# Designing an antibody Fv against N(4)-acetylcytidine amidohydrolase

The target is N(4)-acetylcytidine amidohydrolase from Vibrio cholerae serotype O1.

Target sequence: MSISTQITFFEFLTPLVASGQKTITIRDKSESHYVPGTRVEVFTLETQRKVCEIDILAVEPLKFDEINEFHAEQEAIELPKLKALIQEIYPNIDELYVITYQLAK

Starting binder, numbered sequentially along each chain: VH: QVQLVQSGAEVKKPGASVKVSCKAFGYTFAEDDLHWVRQAPGQGLEWVGWIHIKLNVKNYAQKFQGRVTMTRDTSISTAYMELSRLRSDDTAVYYCAREDKDRRGLVIWGQGTMVTVSS VL: DIQMTQSPSSVSASVGDRVTIACRASESIEKYLNWYQQRPGKAPQLLIYAASTLESGVPSRFSGSGSGTDFTLTINSLQPEDFATYYCQQSYVTPWTFGGGTKLEIK

Structure prediction before any mutation:
């Protein structure tokens, strides 16, 4: 698979990314092709508007049942809401990936 | 081989609706988004809208709001564009096209579907 | 909506010539500018994305440049298969918008 250089978020999440409050995103395998040390452009999903750039720090596997308050803090989303959002996007998912990032300078 | 195959030409009267299909081959349908672009005879390209296949999120050009509906059926790797309340200036070739997310460009195009609206 | 203005609307040229096509955006689109080629009776094909990056399989005689609002497509040493219509298109924000096209005709 090719290295991804762009990433989208739901529009309501993009202020959290742009402020640096949201420092991880949890994705399925099909959206996990990011390489640590690379710069990625952030767009809104709904309108495809560029928001900011982030530097990828890590990409690590995560089981749905292992999602905890630490992940919720890094997502800047309450744990129940985080798990509900993931299940809405990826019904019946077990294996996920945590993509850790920081705002690019 | 990656390709998009569209339904056949349509002839419609003003006020009718048309639904064009676009079937994907050779890639994971939900991996990339689909766009619809039209071209009136002898004219340029006009973006109609877009559908995020995985999440079923849509965005339409303002002039088509309220008249166009984009849908997909992932079980058969097929996207659809329905345009209602047709008028003569909707006569065009309608293309579906696959976006490559990292290019932000339309890399694979269907063969086009001619829609003719005449009284 | 971001308006894309192409010039010229048509150009006549000979095999071997250099041709430059201009595209202007109504506001900055950074580098998010694509070029497409459309031969008569065919669907468009992506030539250049991100203003200057050639799509795979596109001959090196094609080049793109620019950022912000002003962009150019250059075709060096025209070949017979290059006589087509060329479109610029911004992918900066929806709705995606195309330029009016430039028809390149054999002189």
């Amino acid at each position: 698979m090719s290295i991804s250089t762009q990433i989208t978020f739901f529009e309501f999440l993009t202020p959290l990314v742009a402020s640096g409050q949201k420092t991880i995103t949890i994705r399925d395998k099909s959206e996990s092709h990011y390489v640590p040390g690379t710069r990625v452009e952030v767009f809104t999903l709904e309108t495809q508007r560029k928001v900011c750039e982030i530097d990828i720090l890590a990409v690590e596997p995560l089981k749905f049942d292992e999602i905890n308050e630490f992940h919720a803090e890094q997502e800047a989303i309450e744990l129940p809401k985080l798990k509900a959002l993931i299940q809405e996007i990826y019904p019946n998912i077990d294996e996920l990936y945590v993509i850790t990032y920081q705002l690019a300078k | 081989q990656v390709q998009l195959v569209q339904s056949g030409a349509e002839v419609k009267k003003p006020g009718a609706s048309v639904k064009v299909s676009c079937k994907a081959f050779g890639y994971t349908f939900a991996e990339d988004d689909l766009h619809w672009v039209r071209q009136a005879p002898g004219q340029g390209l006009e973006w109609v809208g877009w559908i995020h296949i995985k999440l079923n999120v849509k965005n339409y050009a303002q002039k088509f709001q309220g008249r166009v509906t984009m849908t997909r059926d992932t079980s058969i790797s097929t996207a659809y564009m329905e345009l209602s309340r047709l008028r003569s200036d909707d006569t065009a070739v309608y293309y579906c096209a696959r976006e490559d997310k990292d290019r932000r460009g339309l890399v694979i195009w269907g063969q086009g579907t001619m829609v003719t609206v005449s009284s | 909506d971001i308006q894309m203005t192409q010039s010229p609307s048509s150009v006549s040229a000979s095999v071997g010539d250099r041709v430059t096509i201009a595209c202007r955006a109504s506001e900055s689109i950074e580098k998010y500018l694509n070029w497409y080629q459309q031969r008569p009776g065919k669907a468009p094909q992506l030539l250049i994305y991100a203003a200057s990056t050639l799509e795979s399989g596109v001959p090196s005689r094609f080049s793109g440049s620019g950022s912000g609002t002003d962009f150019t497509l250059t075709i060096n040493s025209l070949q017979p298969e290059d006589f087509a219509t060329y479109y610029c298109q911004q992918s900066y924000v929806t709705p995606w918008t195309f330029g009016g096209g430039t028809k390149l005709e054999i002189k």

All structures here are computed rather than measured, so read every effect on binding as a prediction.

## Round 1: VH R104Y

VH Arg104 in CDR-H3 lies against target Gln6 and Phe43 and hydrogen-bonds to target Gln48. Would R104Y make a poorer binder in the model?

Prediction: No, about as good as before, and the starting design remains the baseline. Tyrosine hydrogen-bonds to target Thr5 instead, while neighboring loop residues reach target Ser4 and Gln48, perhaps compensating for the lost contacts.

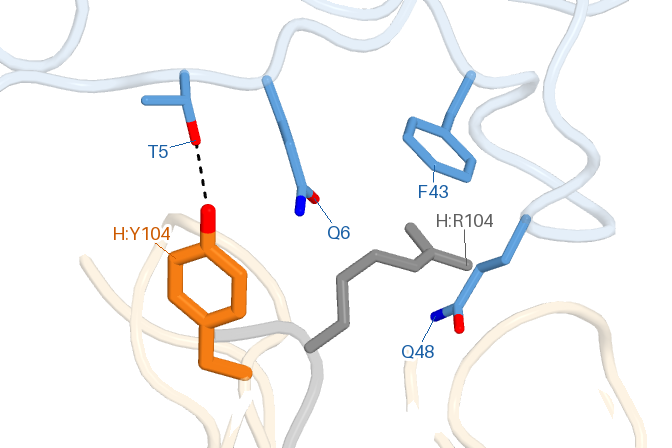
VH R104Y, with the old side chain gray, the new one orange, and target Thr5, Gln6, Phe43 and Gln48 blue. In every panel, a dashed line is a polar contact in that particular model; a bond that most other predictions lack is treated as absent in the text.

## Round 2: VL V93L

VL Val93 in CDR-L3 rests on target Arg49. Where does V93L stand relative to the baseline in predicted binding?

Prediction: Level with it, so valine stays. Leucine meets the same arginine, and its extra carbon seems to add little.

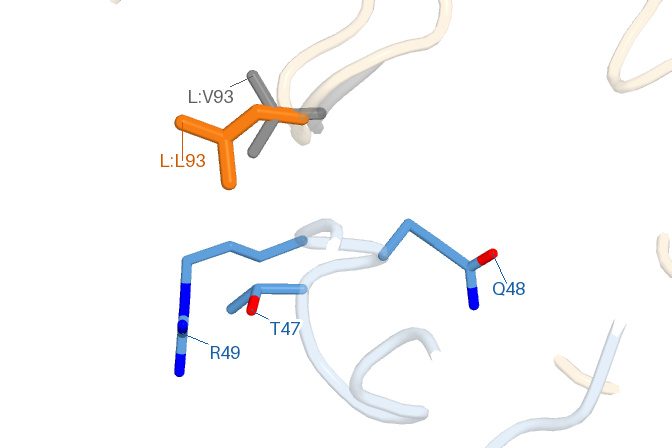
VL V93L with target Thr47, Gln48 and Arg49.

## Round 3: VL Y32V

VL Tyr32 in CDR-L1 hydrogen-bonds to target Glu41 and sits against target Phe43 and Lys50. Does Y32V improve the modeled fit?

Prediction: No, computed binding is far worse, and the mutation is dropped. The complex cannot be modeled reliably, so its contacts are unknown. Valine lacks both the ring and the hydroxyl, which probably anchor this loop.

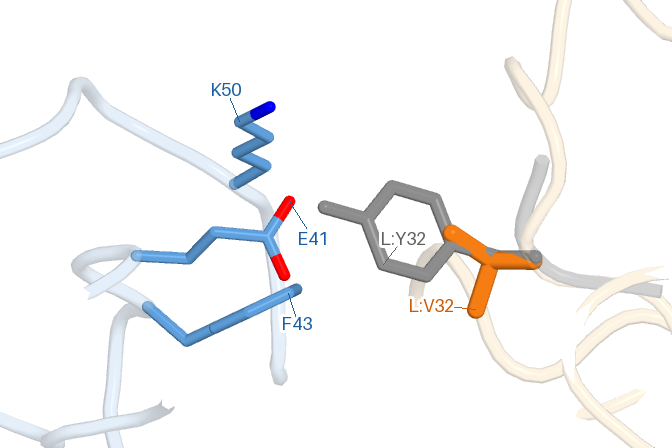
VL Y32V with target Glu41, Phe43 and Lys50.

## Round 4: VH R104H

VH Arg104 spans target Gln6, Phe43 and Gln48. Does R104H make a better predicted binder?

Prediction: No, a far worse one, with no trustworthy placement on the target. Arginine stays. Since tyrosine is tolerated, lost charge alone is an unlikely cause; histidine may be too short to make either residue's contacts.

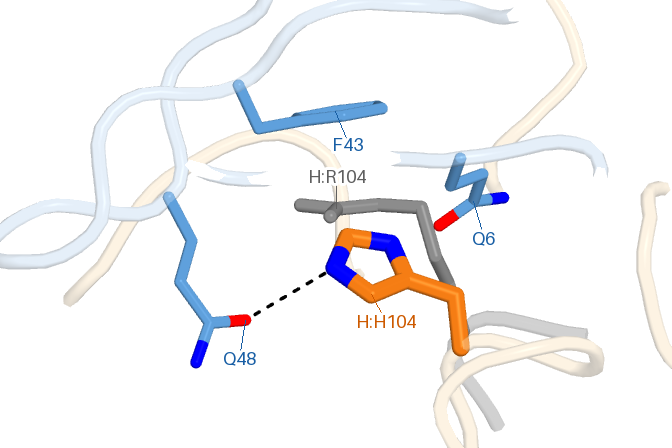
VH R104H with target Gln6, Phe43 and Gln48.

## Round 5: VL T94F

VL Thr94 in CDR-L3 touches target Thr47 and Gln48, and both its backbone and its hydroxyl hydrogen-bond to the target Thr47 backbone. Is T94F expected to make the binder stick better?

Prediction: Yes, modeled binding improves, and T94F enters the baseline. Phenylalanine gives up the hydroxyl's bond but keeps the backbone pairing and both packing partners. Its broad ring plausibly covers this target loop more fully.

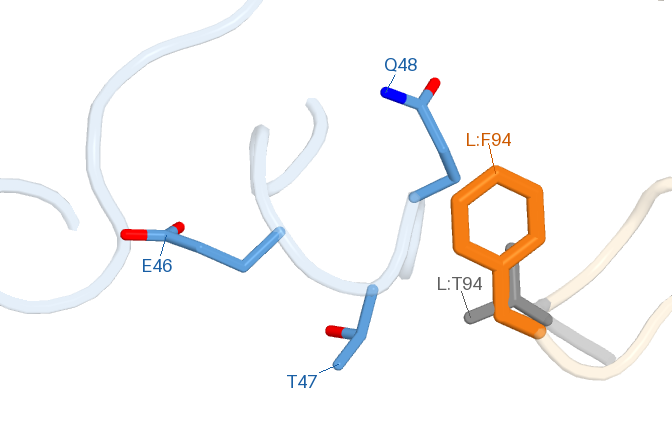
VL T94F with target Glu46, Thr47 and Gln48.

## Round 6: VH K101L

VH Lys101 in CDR-H3 only grazes target Gln6. Is the K101L variant a weaker or stronger partner in the model?

Prediction: Weaker, it appears, so lysine stays. Leucine settles against target Gln6, and VH Asp102 gains a hydrogen bond to that residue's backbone. These gains do not explain the decline; a hydrophobic group may suit the polar surroundings poorly.

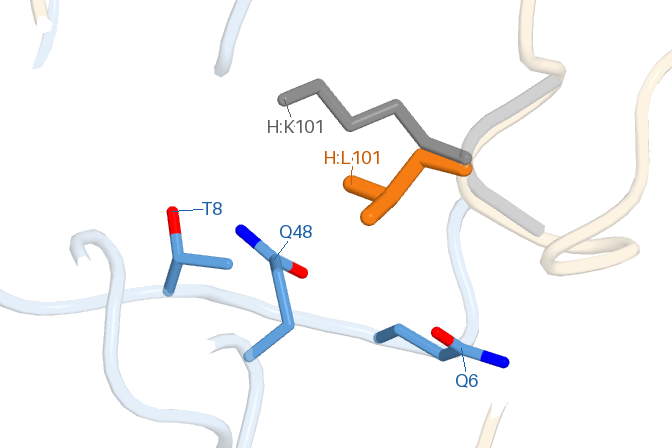
VH K101L with target Gln6, Thr8 and Gln48.

## Round 7: VL K31R

In the current baseline, VL Lys31 in CDR-L1 just reaches target Glu41. Suppose K31R were present: would predicted binding suffer?

Prediction: No, it is about as good as before, and lysine stays. Arginine forms a salt bridge with target Glu41, but VL Glu30 also comes near that carboxylate, and repulsion may offset the gain.

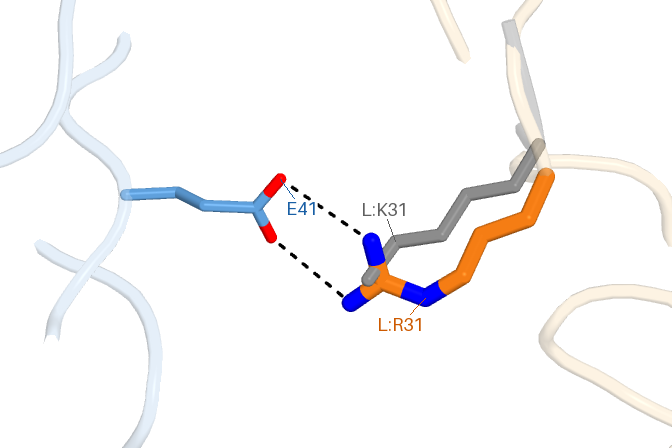
VL K31R with target Glu41.

## Round 8: VH D102N

VH Asp102 in CDR-H3 hydrogen-bonds to the target Thr5 backbone and, through its own backbone, to target Gln6. Where does D102N stand in computed binding?

Prediction: Slightly ahead, and it joins the baseline. Asparagine keeps those bonds, adds others to the target's Ile3 backbone and Thr5 side chain, and touches target Ser4. Its amide can donate hydrogen bonds as well as accept them, which may suit this stretch of backbone.

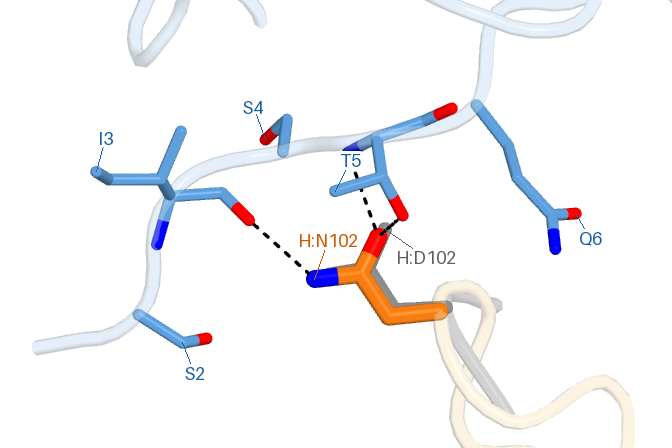
VH D102N with target Ile3, Ser4, Thr5 and Gln6.

## Round 9: VH H52Y

VH His52 in CDR-H2 leans on target Leu45. Does H52Y improve complementarity in the model?

Prediction: No, expected binding is essentially unchanged, and histidine stays. Tyrosine keeps the contact and adds a hydrogen bond to target Glu31, which may merely replace a bond to water.

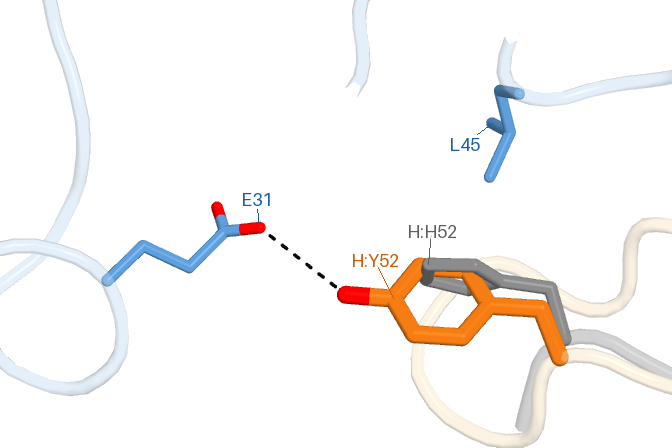
VH H52Y with target Glu31 and Leu45.

## Round 10: VH E31D

VH Glu31 in CDR-H1 lies against target Ser30. Does E31D make a better modeled binder?

Prediction: No, it is much the same and is not kept. The shorter aspartate scarcely reaches the serine, and VH Asn102 loses hydrogen bonds to target Ile3 and Thr5, apparently at little cost.

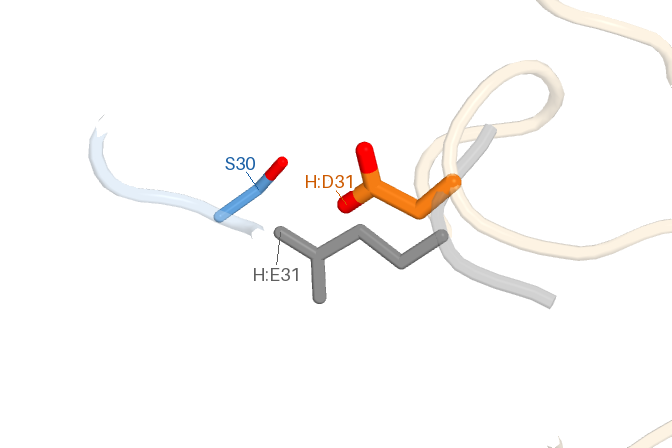
VH E31D with target Ser30.

## Round 11: VH V57Y

VH Val57 in CDR-H2 now only brushes target Leu45 and Glu46. Is V57Y predicted to tighten the binder's hold?

Prediction: No, it stays roughly where it was, and valine remains. Tyrosine presses against target Phe10 and Leu45, but VH Leu55 loses target Phe10, suggesting that one hydrophobic contact replaces another.

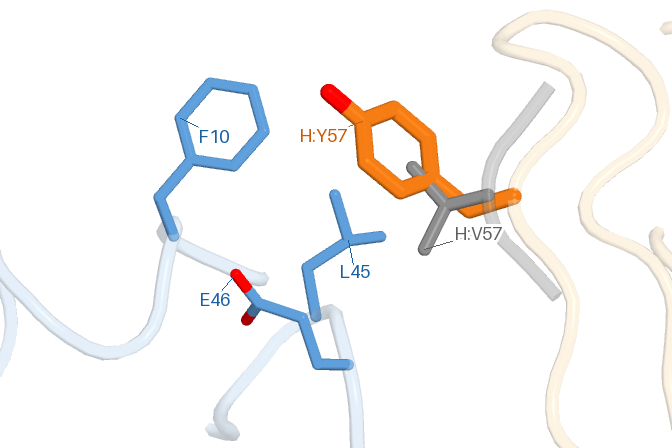
VH V57Y with target Phe10, Leu45 and Glu46.

## Round 12: VL Y92S

VL Tyr92 in CDR-L3 has only glancing contact with target Gln48, Arg49 and Lys50. Is the Y92S variant computed to be a weaker or stronger partner?

Prediction: Stronger, it appears, and it becomes the baseline. Serine hardly touches the target either, though neighboring VL Val93 now meets target Thr47. Removing a bulky ring may let the loop settle better.

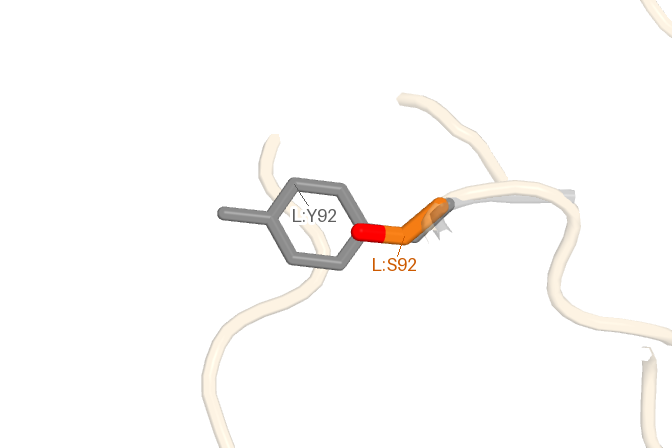
Close-up of VL Y92S.

## Round 13: VH E31D

With VL Ser92 in place, VH Glu31 still rests on target Ser30. Would E31D give a poorer predicted binder in this setting?

Prediction: No, about as good as before, and glutamate stays. The serine contact fades again, suggesting that it contributes little.

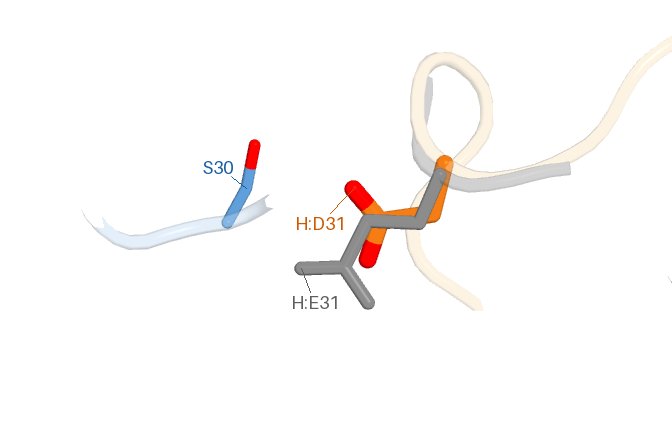
VH E31D beside target Ser30.

## Round 14: VH L34I

VH Leu34 in CDR-H1 makes no lasting contact with the target. Where does L34I place in modeled binding?

Prediction: Level with the baseline, which is retained. Isoleucine has no consistent target contact either, and the contacts gained elsewhere bring no evident benefit.

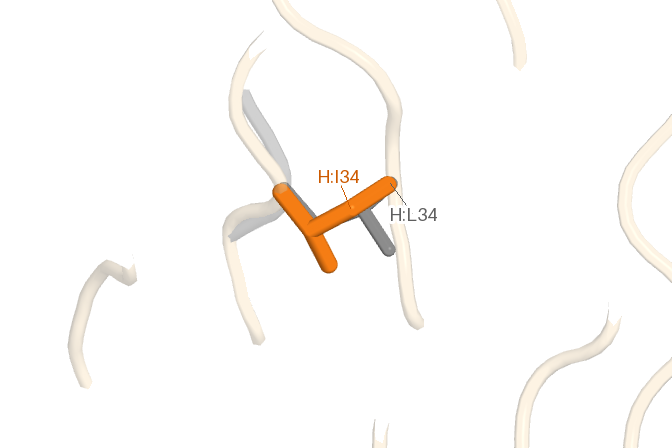
Close-up of VH L34I.

## Round 15: VL F94T

VL Phe94 covers target Thr47 and Gln48 and pairs backbones with the former. Does reverting it with F94T improve the modeled interface?

Prediction: No, computed binding worsens, so phenylalanine stays. Threonine regains its extra bond to the target Thr47 backbone, while VH Glu99 replaces VH Arg104 in bonding to the target Gln48 side chain. As in round 5, the ring seems worth more than the hydroxyl.

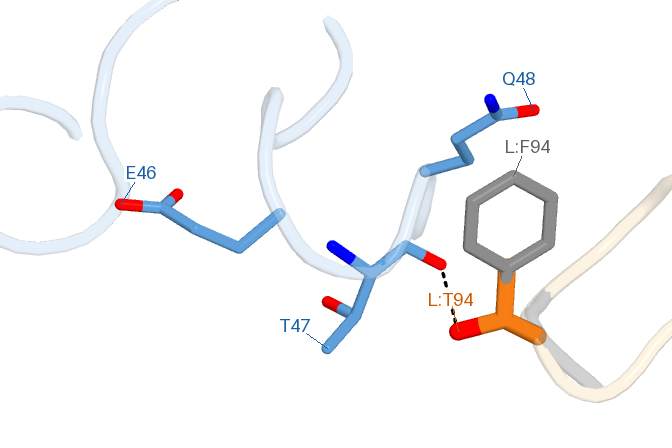
VL F94T with target Glu46, Thr47 and Gln48.

## Round 16: VH N102D

VH Asn102 hydrogen-bonds to target Ile3, Thr5 and Gln6 and touches target Ser4. Does the reversal N102D make a better predicted binder?

Prediction: No, it is hardly different, and asparagine stays. Aspartate loses target Ile3 but holds the other partners and adds a bond to the target Gln6 backbone. The slight advantage in round 8 therefore looks marginal or dependent on context.

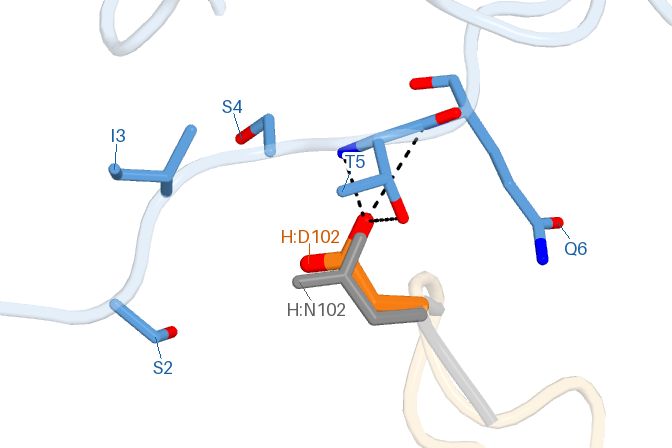
VH N102D with target Ile3, Ser4, Thr5 and Gln6.

## Round 17: VL Y32Q

VL Tyr32 now hydrogen-bonds to target Glu41 and Lys50 and lies against target Glu41 and Phe43. Is Y32Q expected to help the binder stick?

Prediction: No, it makes modeled binding worse and is dropped. Glutamine only skims target Glu41 and Phe43, and the baseline's salt bridge from VL Lys31 to target Glu41 disappears. Polarity alone apparently cannot replace tyrosine's reach and flat surface.

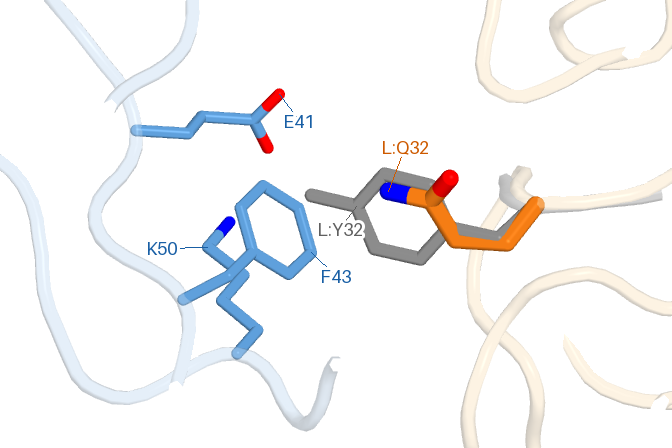
VL Y32Q with target Glu41, Phe43 and Lys50.

## Round 18: VL S92T

VL Ser92 sits at the fringe of target Gln48, Arg49 and Lys50. Is the S92T variant a weaker or stronger predicted partner?

Prediction: Slightly weaker, it appears, so serine stays. Threonine is just as peripheral, but VL Val93 loses target Thr47 and VL Lys31 loses its salt bridge. The added methyl may disturb the loop, consistent with a preference for a small residue here.

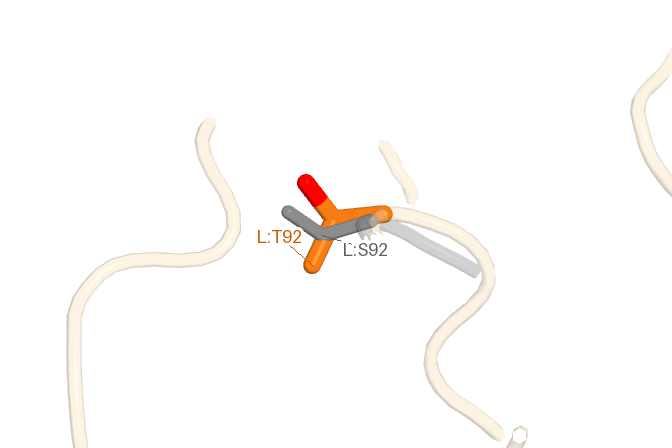
Close-up of VL S92T.

## The resulting design

The best design carries VH D102N + VL Y92S + VL T94F. It is predicted to bind far better than the start, with a confidently modeled interface.

Final sequence: VH: QVQLVQSGAEVKKPGASVKVSCKAFGYTFAEDDLHWVRQAPGQGLEWVGWIHIKLNVKNYAQKFQGRVTMTRDTSISTAYMELSRLRSDDTAVYYCAREDKNRRGLVIWGQGTMVTVSS VL: DIQMTQSPSSVSASVGDRVTIACRASESIEKYLNWYQQRPGKAPQLLIYAASTLESGVPSRFSGSGSGTDFTLTINSLQPEDFATYYCQQSSVFPWTFGGGTKLEIK

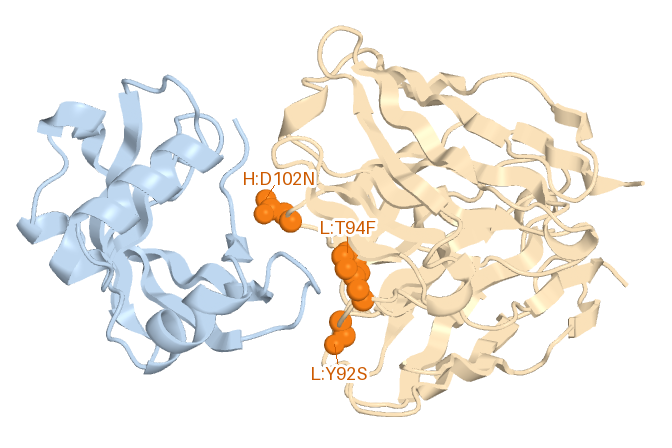
The final complex, with the target pale blue, the binder pale orange and the side chains that differ from the start as orange spheres.

## What this target wants from a binder

The predictions favor aromatic side chains against the target segment from Glu41 to Lys50: VL Tyr32, which combines hydrogen bonding with packing against target Phe43, and VL Phe94 over target Thr47 and Gln48. Nearby, they favor a small serine at VL 92.

In CDR-H3, they favor a long, hydrogen-bonding side chain at VH 104, where arginine spans target Gln6, Phe43 and Gln48 and tyrosine does about as well. At VH 102, asparagine or aspartate can engage the target's N-terminal backbone, with at most a slight edge for asparagine.

Around this core, VH Trp50 and His52 cover target Leu45, and VH Leu55 meets target Phe10 and Ile89. Salt bridges join VH Lys54, VL Glu30 and VL Lys31 to target Asp28, Lys50 and Glu41, respectively. Most of these supporting positions are untested.

The predictions argue against valine or glutamine at VL 32, histidine at VH 104, leucine at VH 101, threonine at VL 94 and added bulk at VL 92. They also caution against trusting a new contact on its own, since those gained at VH 52, VH 57 and VL 31 leave computed binding about the same.